Mutational analysis of a minibinder against a Marinobacter DUF1850 protein

A tryptophan on a β-strand was the most distinctive residue of the target site, which also held leucines, arginines, an aspartate and several polar loop residues. The target was a DUF1850 domain-containing protein from Marinobacter, possibly a single domain of it, and the binder was a helical protein of 70 residues.

Target sequence: MPIRTGVGLAMLLWAVGPTATAGEDGQSWWVEVLSEQNTLLAQARLPESNEWCLLWNHSVQGFPVADCFRVTEGQLFLDSSHTPDFAAGLGYIEGRGRLESDQNHGYRIEDMNVPIAGNVLPLRVGSNAVRHRVQLGDDTLELSDIAAHRRVDLRITQKRSEGTQHP

Starting binder: NEGVEALRRAVKNMRRAMYERQDLDVEYFEEALERLEELYEDNEGRLSEDEQEYVERTIFMAKIYLEQLQ

Predicted starting complex, target first:
């Protein structure tokens, strides 16, 4: 039975579309920015790929550091890291990922598959010059604009869609 | 400053341990990480922002490395 009902009968006219079913499974992954007091400062929905990157500028290195993550089966994983300076970066952990280097593009560690405990990434947010930010596909969450010089937790969590669409 | 120099040595040693994959037991590594965190907490205000980020990143990866050892 279609739900909807604009036929002046009252009640639940909200199934307005004849067959509005977008997102009816109702689950999506989000990054939440939490203060040290667990106050939500900002949040954003992950792209459908469930991949995102943490980027920041390093004044010495000439291009941003990028750590990229993926949610797989409800667990947050660190998947890759790109740094301009091998010694300043993550350090290669033998058995975790594949190190690649390029004389003009720094060092990449790929396929790291490192689980992040509790799906929470602690972060000391840098100044606007450092510009810590979360890249979410084409969208960017500018952490230094909202929390420069503060410690935050980046929590990855699953949320239901707005209640009006997914009861 | 003696605390800052100790912190820098602790950071260097931690990265060497992780990068070179020395056969350290979990307890030894955990104690080294705890000491690094204490030195950083005591001295972070004396560091440039670039160095603060470098230490923060070292601690982050050390915690991940420790979890893998356990």
């Amino acid at each position: 039975m279609p739900i909807r009902t604009g036929v002046g009968l009252a009640m639940l006219l909200w199934a307005v579309g004849p067959t509005a079913t977008a997102g009816e499974d109702g689950q999506s992954w989000w990054v939440e920015v939490l203060s040290e007091q667990n106050t939500l400062l900002a949040q954003a929905r992950l792209p459908e790929s469930n991949e995102w990157c943490l980027l920041w500028n390093h004044s010495v290195q000439g291009f941003p550091v990028a750590d990229c993550f993926r949610v797989t089966e409800g667990q947050l994983f660190l998947d890759s890291s790109h740094t301009p300076d091998f010694a300043a970066g993550l350090g290669y952990i033998e058995g975790r990922g594949r190190l690649e280097s390029d004389q003009n593009h720094g060092y990449r560690i790929e396929d790291m598959n490192v689980p992040i405990a509790g799906n929470v990434l602690p972060l000391r947010v840098g100044s606007n010059a450092v510009r810590h930010r979360v890249q979410l596909g084409d969208d960017t969450l500018e952490l230094s604009d909202i929390a420069a010089h503060r410690r935050v937790d980046l929590r990855i969590t699953q949320k239901r869609s707005e209640g009006t669409q997914h009861p | 400053n003696e605390g800052v120099e100790a912190l820098r040595r602790a950071v260097k040693n931690m990265r060497r341990a992780m990068y070179e994959r020395q056969d350290l037991d979990v307890e030894y590594f955990e104690e080294a990480l705890e000491r690094l965190e204490e030195l950083y907490e005591d001295n972070e205000g004396r560091l440039s922002e670039d160095e603060q980020e470098y230490v923060e990143r070292t601690i982050f990866m050390a915690k991940i490395y420790l979890e893998q050892l356990q």

All structures and effects described here came from computation, and none was measured experimentally. Each trial introduced mutations into the baseline, the best design up to that point, and was compared with it.

1. F60L altered a phenylalanine on the binder's third helix that packed against target L78, I116 and L121. Binding after F60L was predicted to be much weaker, and no reliable complex could be modelled. Leucine, though hydrophobic, was probably too small to fill the ring's place.

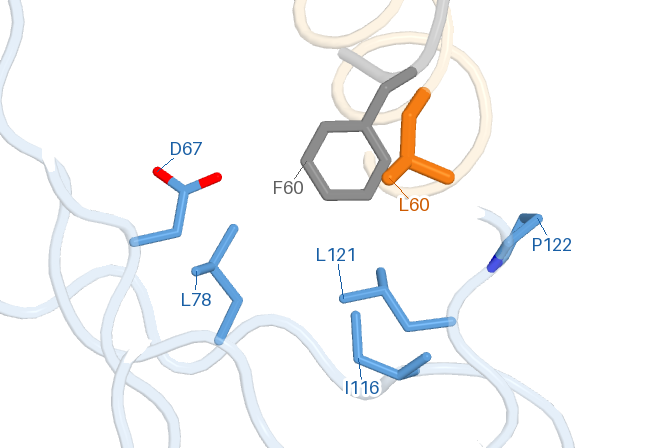
F60L near target L78, I116 and L121, with the old side chain in gray, the new one in orange and target residues in blue. Each close-up shows one of several predicted models, with close polar atoms joined by dashes; the discussion ignores those that don't recur across predictions.

2. R57F was paired with F60V. Binder R57 had formed a salt bridge with target D67 and lain against W56, G89 and L90, beside the hydrophobic contacts of F60. The pair was expected to weaken the complex greatly, and left its geometry uncertain. Either the lost charge or the smaller residue at 60 could have been responsible.

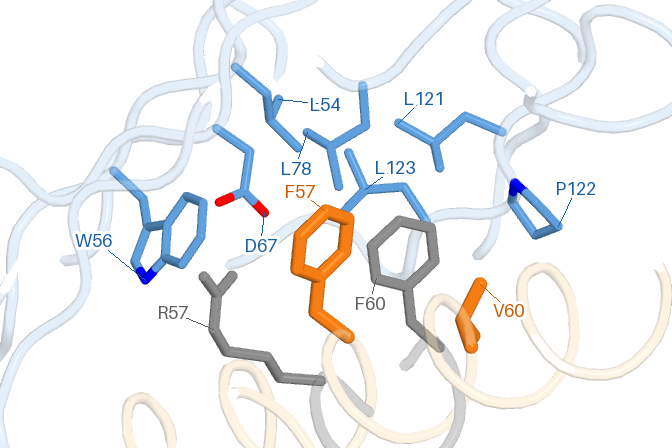
R57F and F60V near target W56, D67, L78 and L121.

3. Q52D and E53N shortened neighbouring residues on the third helix, which had respectively hydrogen-bonded to target R124 and contacted V130. Predicted binding strength seemed lower than for the baseline, with no dependable placement of the binder. The shorter side chains may have fallen short of their partners.

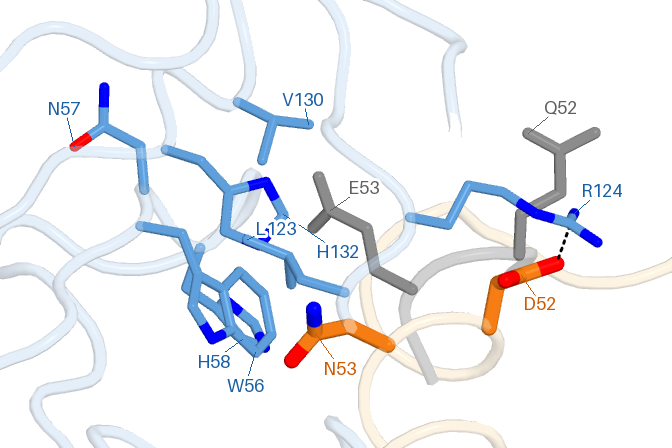
Q52D and E53N near target W56, R124 and V130.

4. R15I was combined with E49D. R15, on the binder's first helix, had hydrogen-bonded to the backbone of target A87 and G89. E49, on the third, had bonded to the backbone and side chain of target S127 and touched V130. Once both mutations were made, the predicted interaction was severely undermined, and no credible arrangement emerged. Isoleucine lacks side-chain hydrogen-bond donors and aspartate has less reach than glutamate, so either might have contributed.

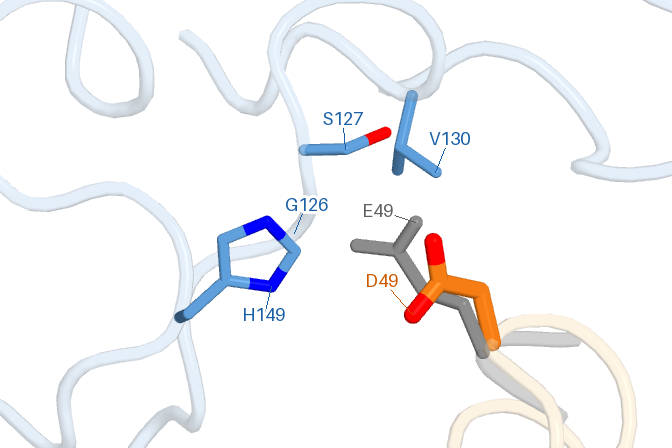
E49D near target S127, V130 and H149.

5. E49S and Q68F changed opposite ends of the third helix, where E49 met the target's S127 loop and Q68 lay against R96. For this variant, binding was expected to be weaker than the baseline's. The binder shifted, with S49 bonding to target H149, D50 taking over S127, and F68 packing against I93, R96 and V114. These gains apparently did not offset the losses, which included the salt bridge from binder E44 to target R151.

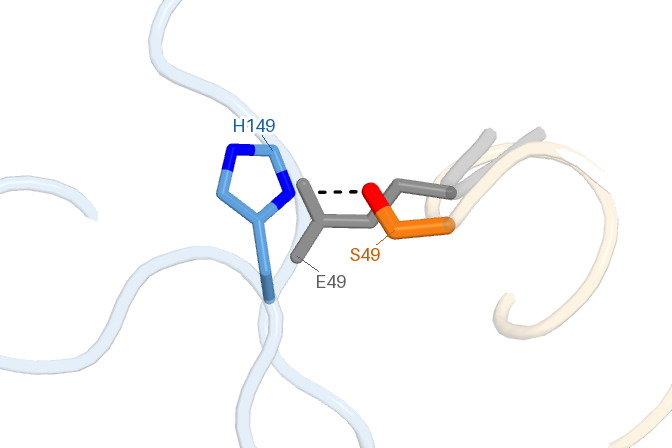
E49S near target H149, with the old binder superimposed on the new pose.

6. R15K exchanged the arginine bonded to the target backbone at A87 and G89 for another cation. Binding after R15K was predicted to be weaker. Lysine kept only the A87 bond, suggesting that charge alone could not replace arginine's broad guanidinium group and its multiple donors.

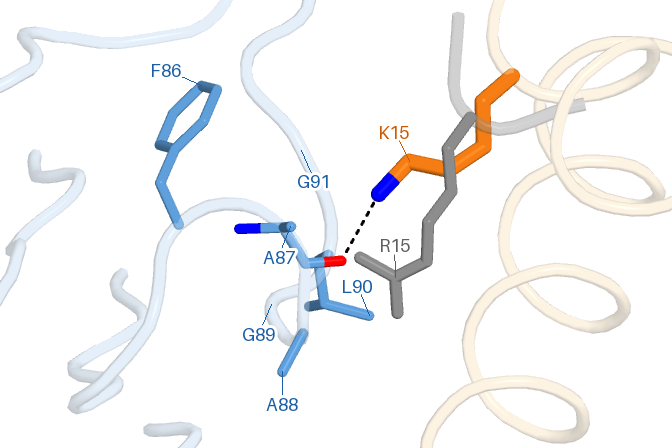
R15K near target A87 and G89.

7. E53A trimmed the binder glutamate that touched target V130 to a methyl group. It was expected to weaken the complex, and the binder could not be positioned with confidence. Although alanine suits helices, it probably covered too little of the target here.

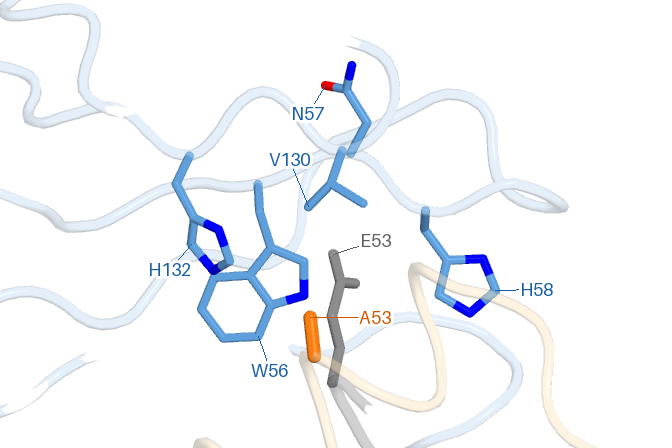
E53A near target W56, H58 and V130.

8. M61W enlarged a third-helix residue that had packed against target L90 and I93. Predicted binding strength seemed higher than for the baseline. The indole reached target S81, A87, I109 and M112, plausibly filling space that methionine had left open. Despite some lost packing nearby, binder M18 gained contact with L90 and E53 bonded to target W56. M61W was carried forward.

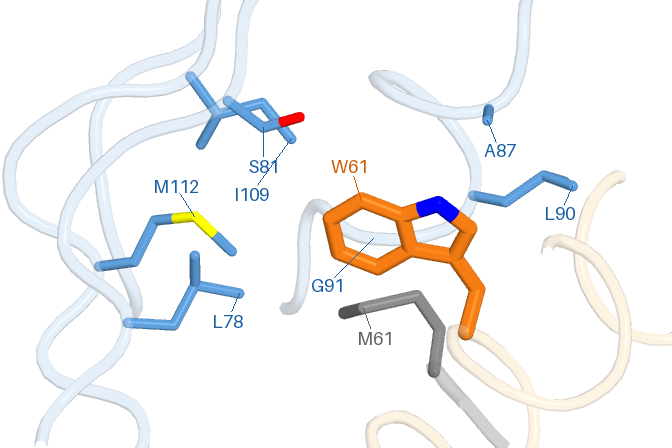
M61W near target S81, A87, I109 and M112.

9. R15M and E49L made two charged residues hydrophobic. In the new baseline, binder R15 formed a salt bridge with target D85 and touched L90, while E49 still held S127. Once the pair was introduced, the modelled interaction was greatly undermined. The binder moved, leaving M15 against target A87 and A88 and L49 against H149. D50 again took over S127, but the original polar contacts were evidently hard to replace.

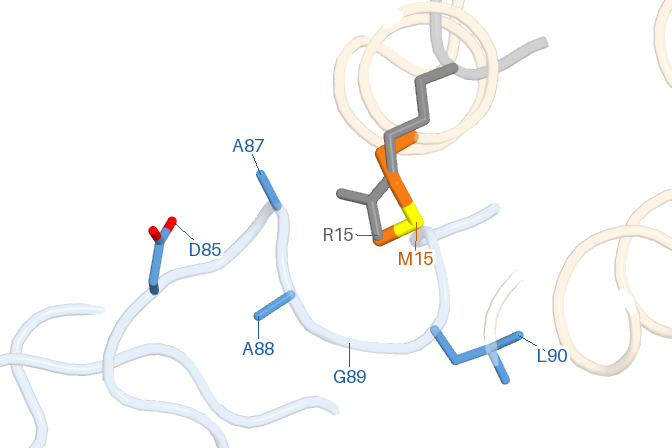
R15M near target D85, A87, A88 and L90.

10. Y19M and E49F altered a first-helix tyrosine resting on target F86 and the glutamate at S127. For this variant, binding was expected to be far weaker than the baseline's, and no trustworthy complex was obtained. Phenylalanine could not reproduce the glutamate's hydrogen bonds, though losing the tyrosine ring may also have mattered.

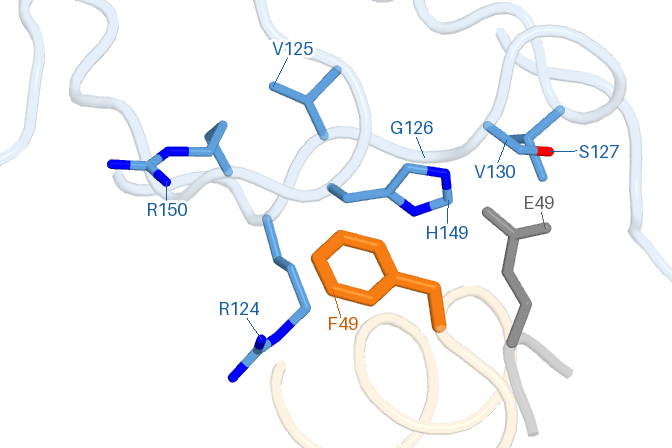
E49F near target S127 and V130.

11. W61F reduced the binder ring that contacted target S81, A87, I109 and M112. Binding after W61F was predicted to be weaker. Phenylalanine lay against target L90 and G91 instead. With methionine also inferior here, the tryptophan's size seemed to count for more than aromaticity alone.

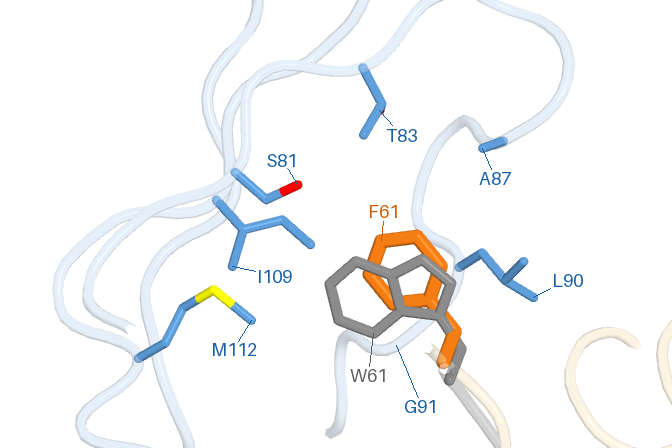
W61F near target L90, G91, I109 and M112.

12. M18L accompanied E56R. M18, on the first helix, had touched target L90, while E56, on the third, lay against target R124 and formed a salt bridge with R151. The pair was expected to weaken the complex sharply, and yielded no reliable structure. Repulsion among three arginines was a likely cause, although M18L was not tested separately.

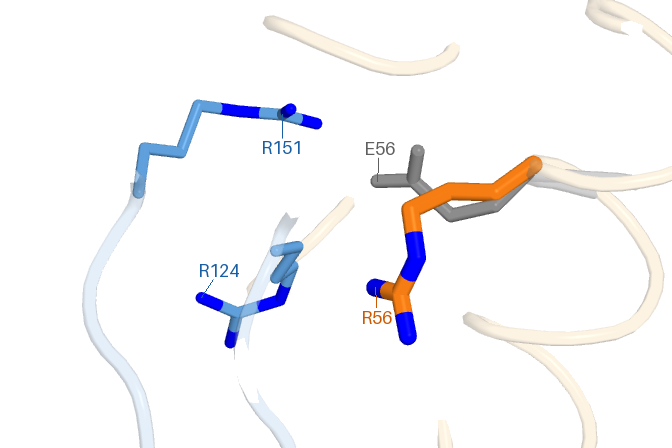
E56R near target R124 and R151, with the variant superimposed on the earlier design's pose.

13. E53L replaced the binder glutamate now hydrogen-bonded to target W56. Predicted binding strength seemed about level with the baseline, which was retained. Leucine packed against W56 and V130, and binder R57 gained a bond to target S81. Given the alanine result, position 53 appeared to need bulk more than charge.

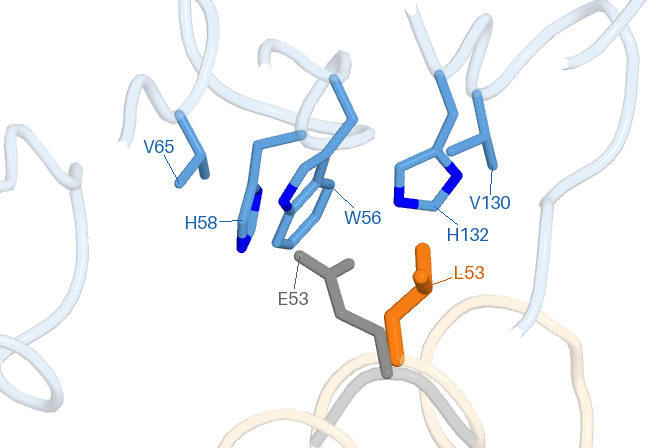
E53L near target W56 and V130.

14. E44D shortened a second-helix residue that bridged to target R124 and R151, and R57E reversed the charge of the residue lying on target W56 and paired with D67. Once both were made, the predicted interaction was badly undermined. D44 only grazed R151, and E57 scarcely reached target P84 and A88. The lost salt bridges, perhaps with repulsion from D67, offered an explanation, but neither mutation could be singled out.

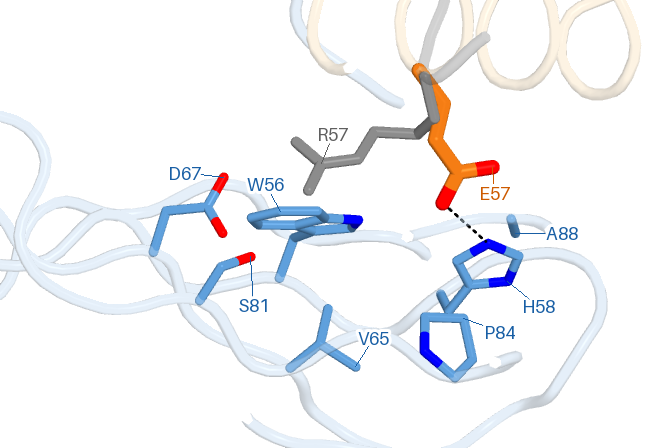
R57E near target W56, D67, P84 and A88.

15. E41Y changed a second-helix residue with no consistent target contact, and Q68E one that lay against target I93 and R96. For this variant, binding was expected to be stronger than the baseline's. Y41 also lacked a stable contact and E68 only brushed I93 and R96, while binder F60 and W61 gained packing on target L121 and L78, respectively. Attraction to R96 may have helped, but the contacts did not clearly explain the gain. Both mutations were kept.

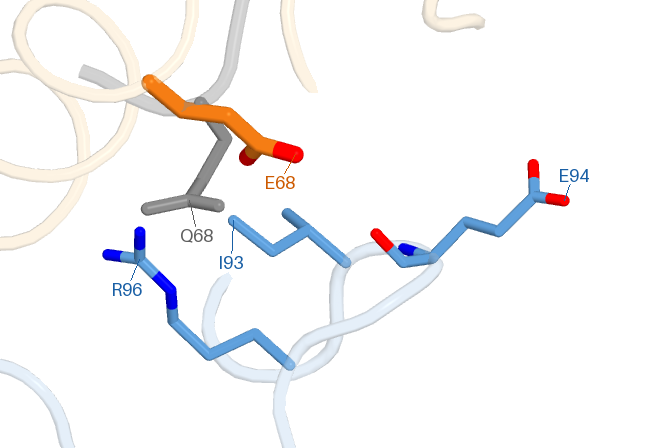
Q68E near target I93 and R96.

16. M18Q and E56I altered the binder's contacts with target L90 and with the R124 and R151 pair. Binding after these mutations was predicted to be much weaker, and the binder's position was unresolved. Removing the acid, even without reversing it, may have been costly, as may placing a polar amide beside L90.

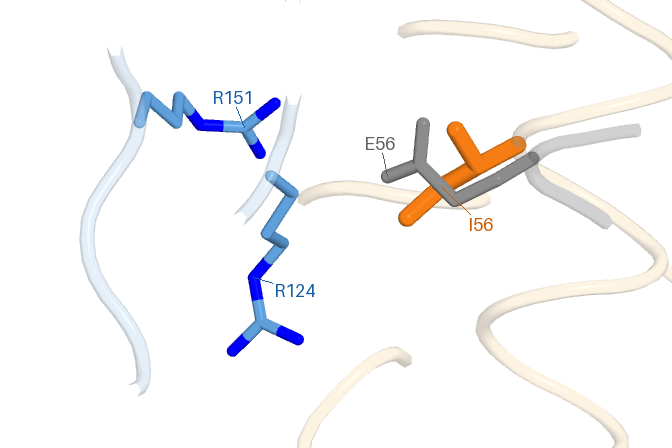
E56I near target R124 and R151.

17. K63R and E67Q changed two third-helix residues, of which K63 had no persistent target contact and E67 only skimmed target P115 and A117. The pair was expected to strengthen the complex. R63 lightly touched target P122, and Q67 hydrogen-bonded to the backbone of P115. An amide can donate to a carbonyl where a carboxylate cannot, a plausible advantage, although the mutations were not separated. Both were kept.

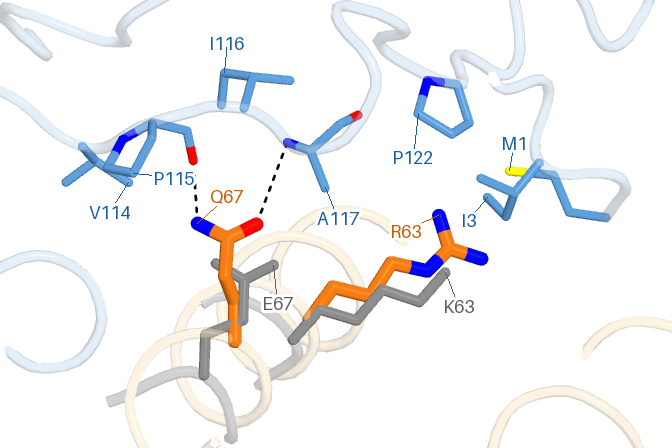
K63R and E67Q near target P115, A117 and P122.

The best design overall carried E41Y, M61W, K63R, E67Q and Q68E, and was predicted to bind far better than the starting design. In its confidently modelled interface, Y41 packed against target R151 and E68 formed a salt bridge with R96, contacts not established when those mutations were introduced.

Final binder: NEGVEALRRAVKNMRRAMYERQDLDVEYFEEALERLEELYYDNEGRLSEDEQEYVERTIFWARIYLQELQ

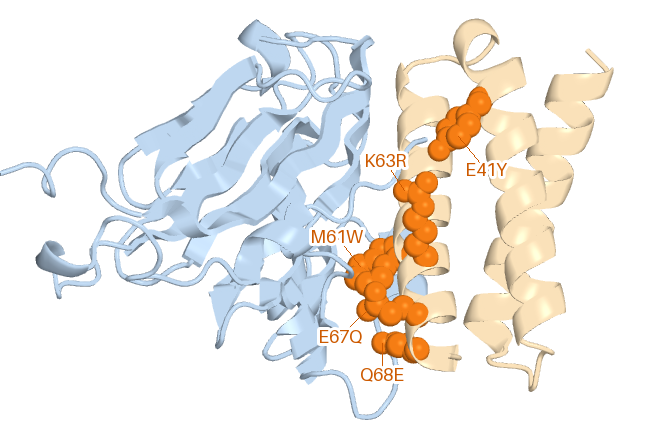
The whole final complex, with the target in pale blue, the binder in pale orange and side chains differing from the start as orange spheres.

The predictions favored an interface carried by the binder's third helix, with large aromatics at its centre: F60 against target L78 and L121, and W61 against L78, L90, G91 and M112. Binder position 53 accepted glutamate or leucine beside target W56, and arginine was preferred to lysine at 15. Evidence from paired mutations supported long acids at binder 44 and 56 facing target R124 and R151, R57 opposite target D67, and E49 at the S127 loop. More tentatively, the predictions favored an amide at binder 67 for the target's P115 backbone and an acid at 68 near R96. They disfavored shrinking the central aromatics, truncating position 53, and shortening, neutralizing or reversing the charged residues at 44, 49, 56 and 57.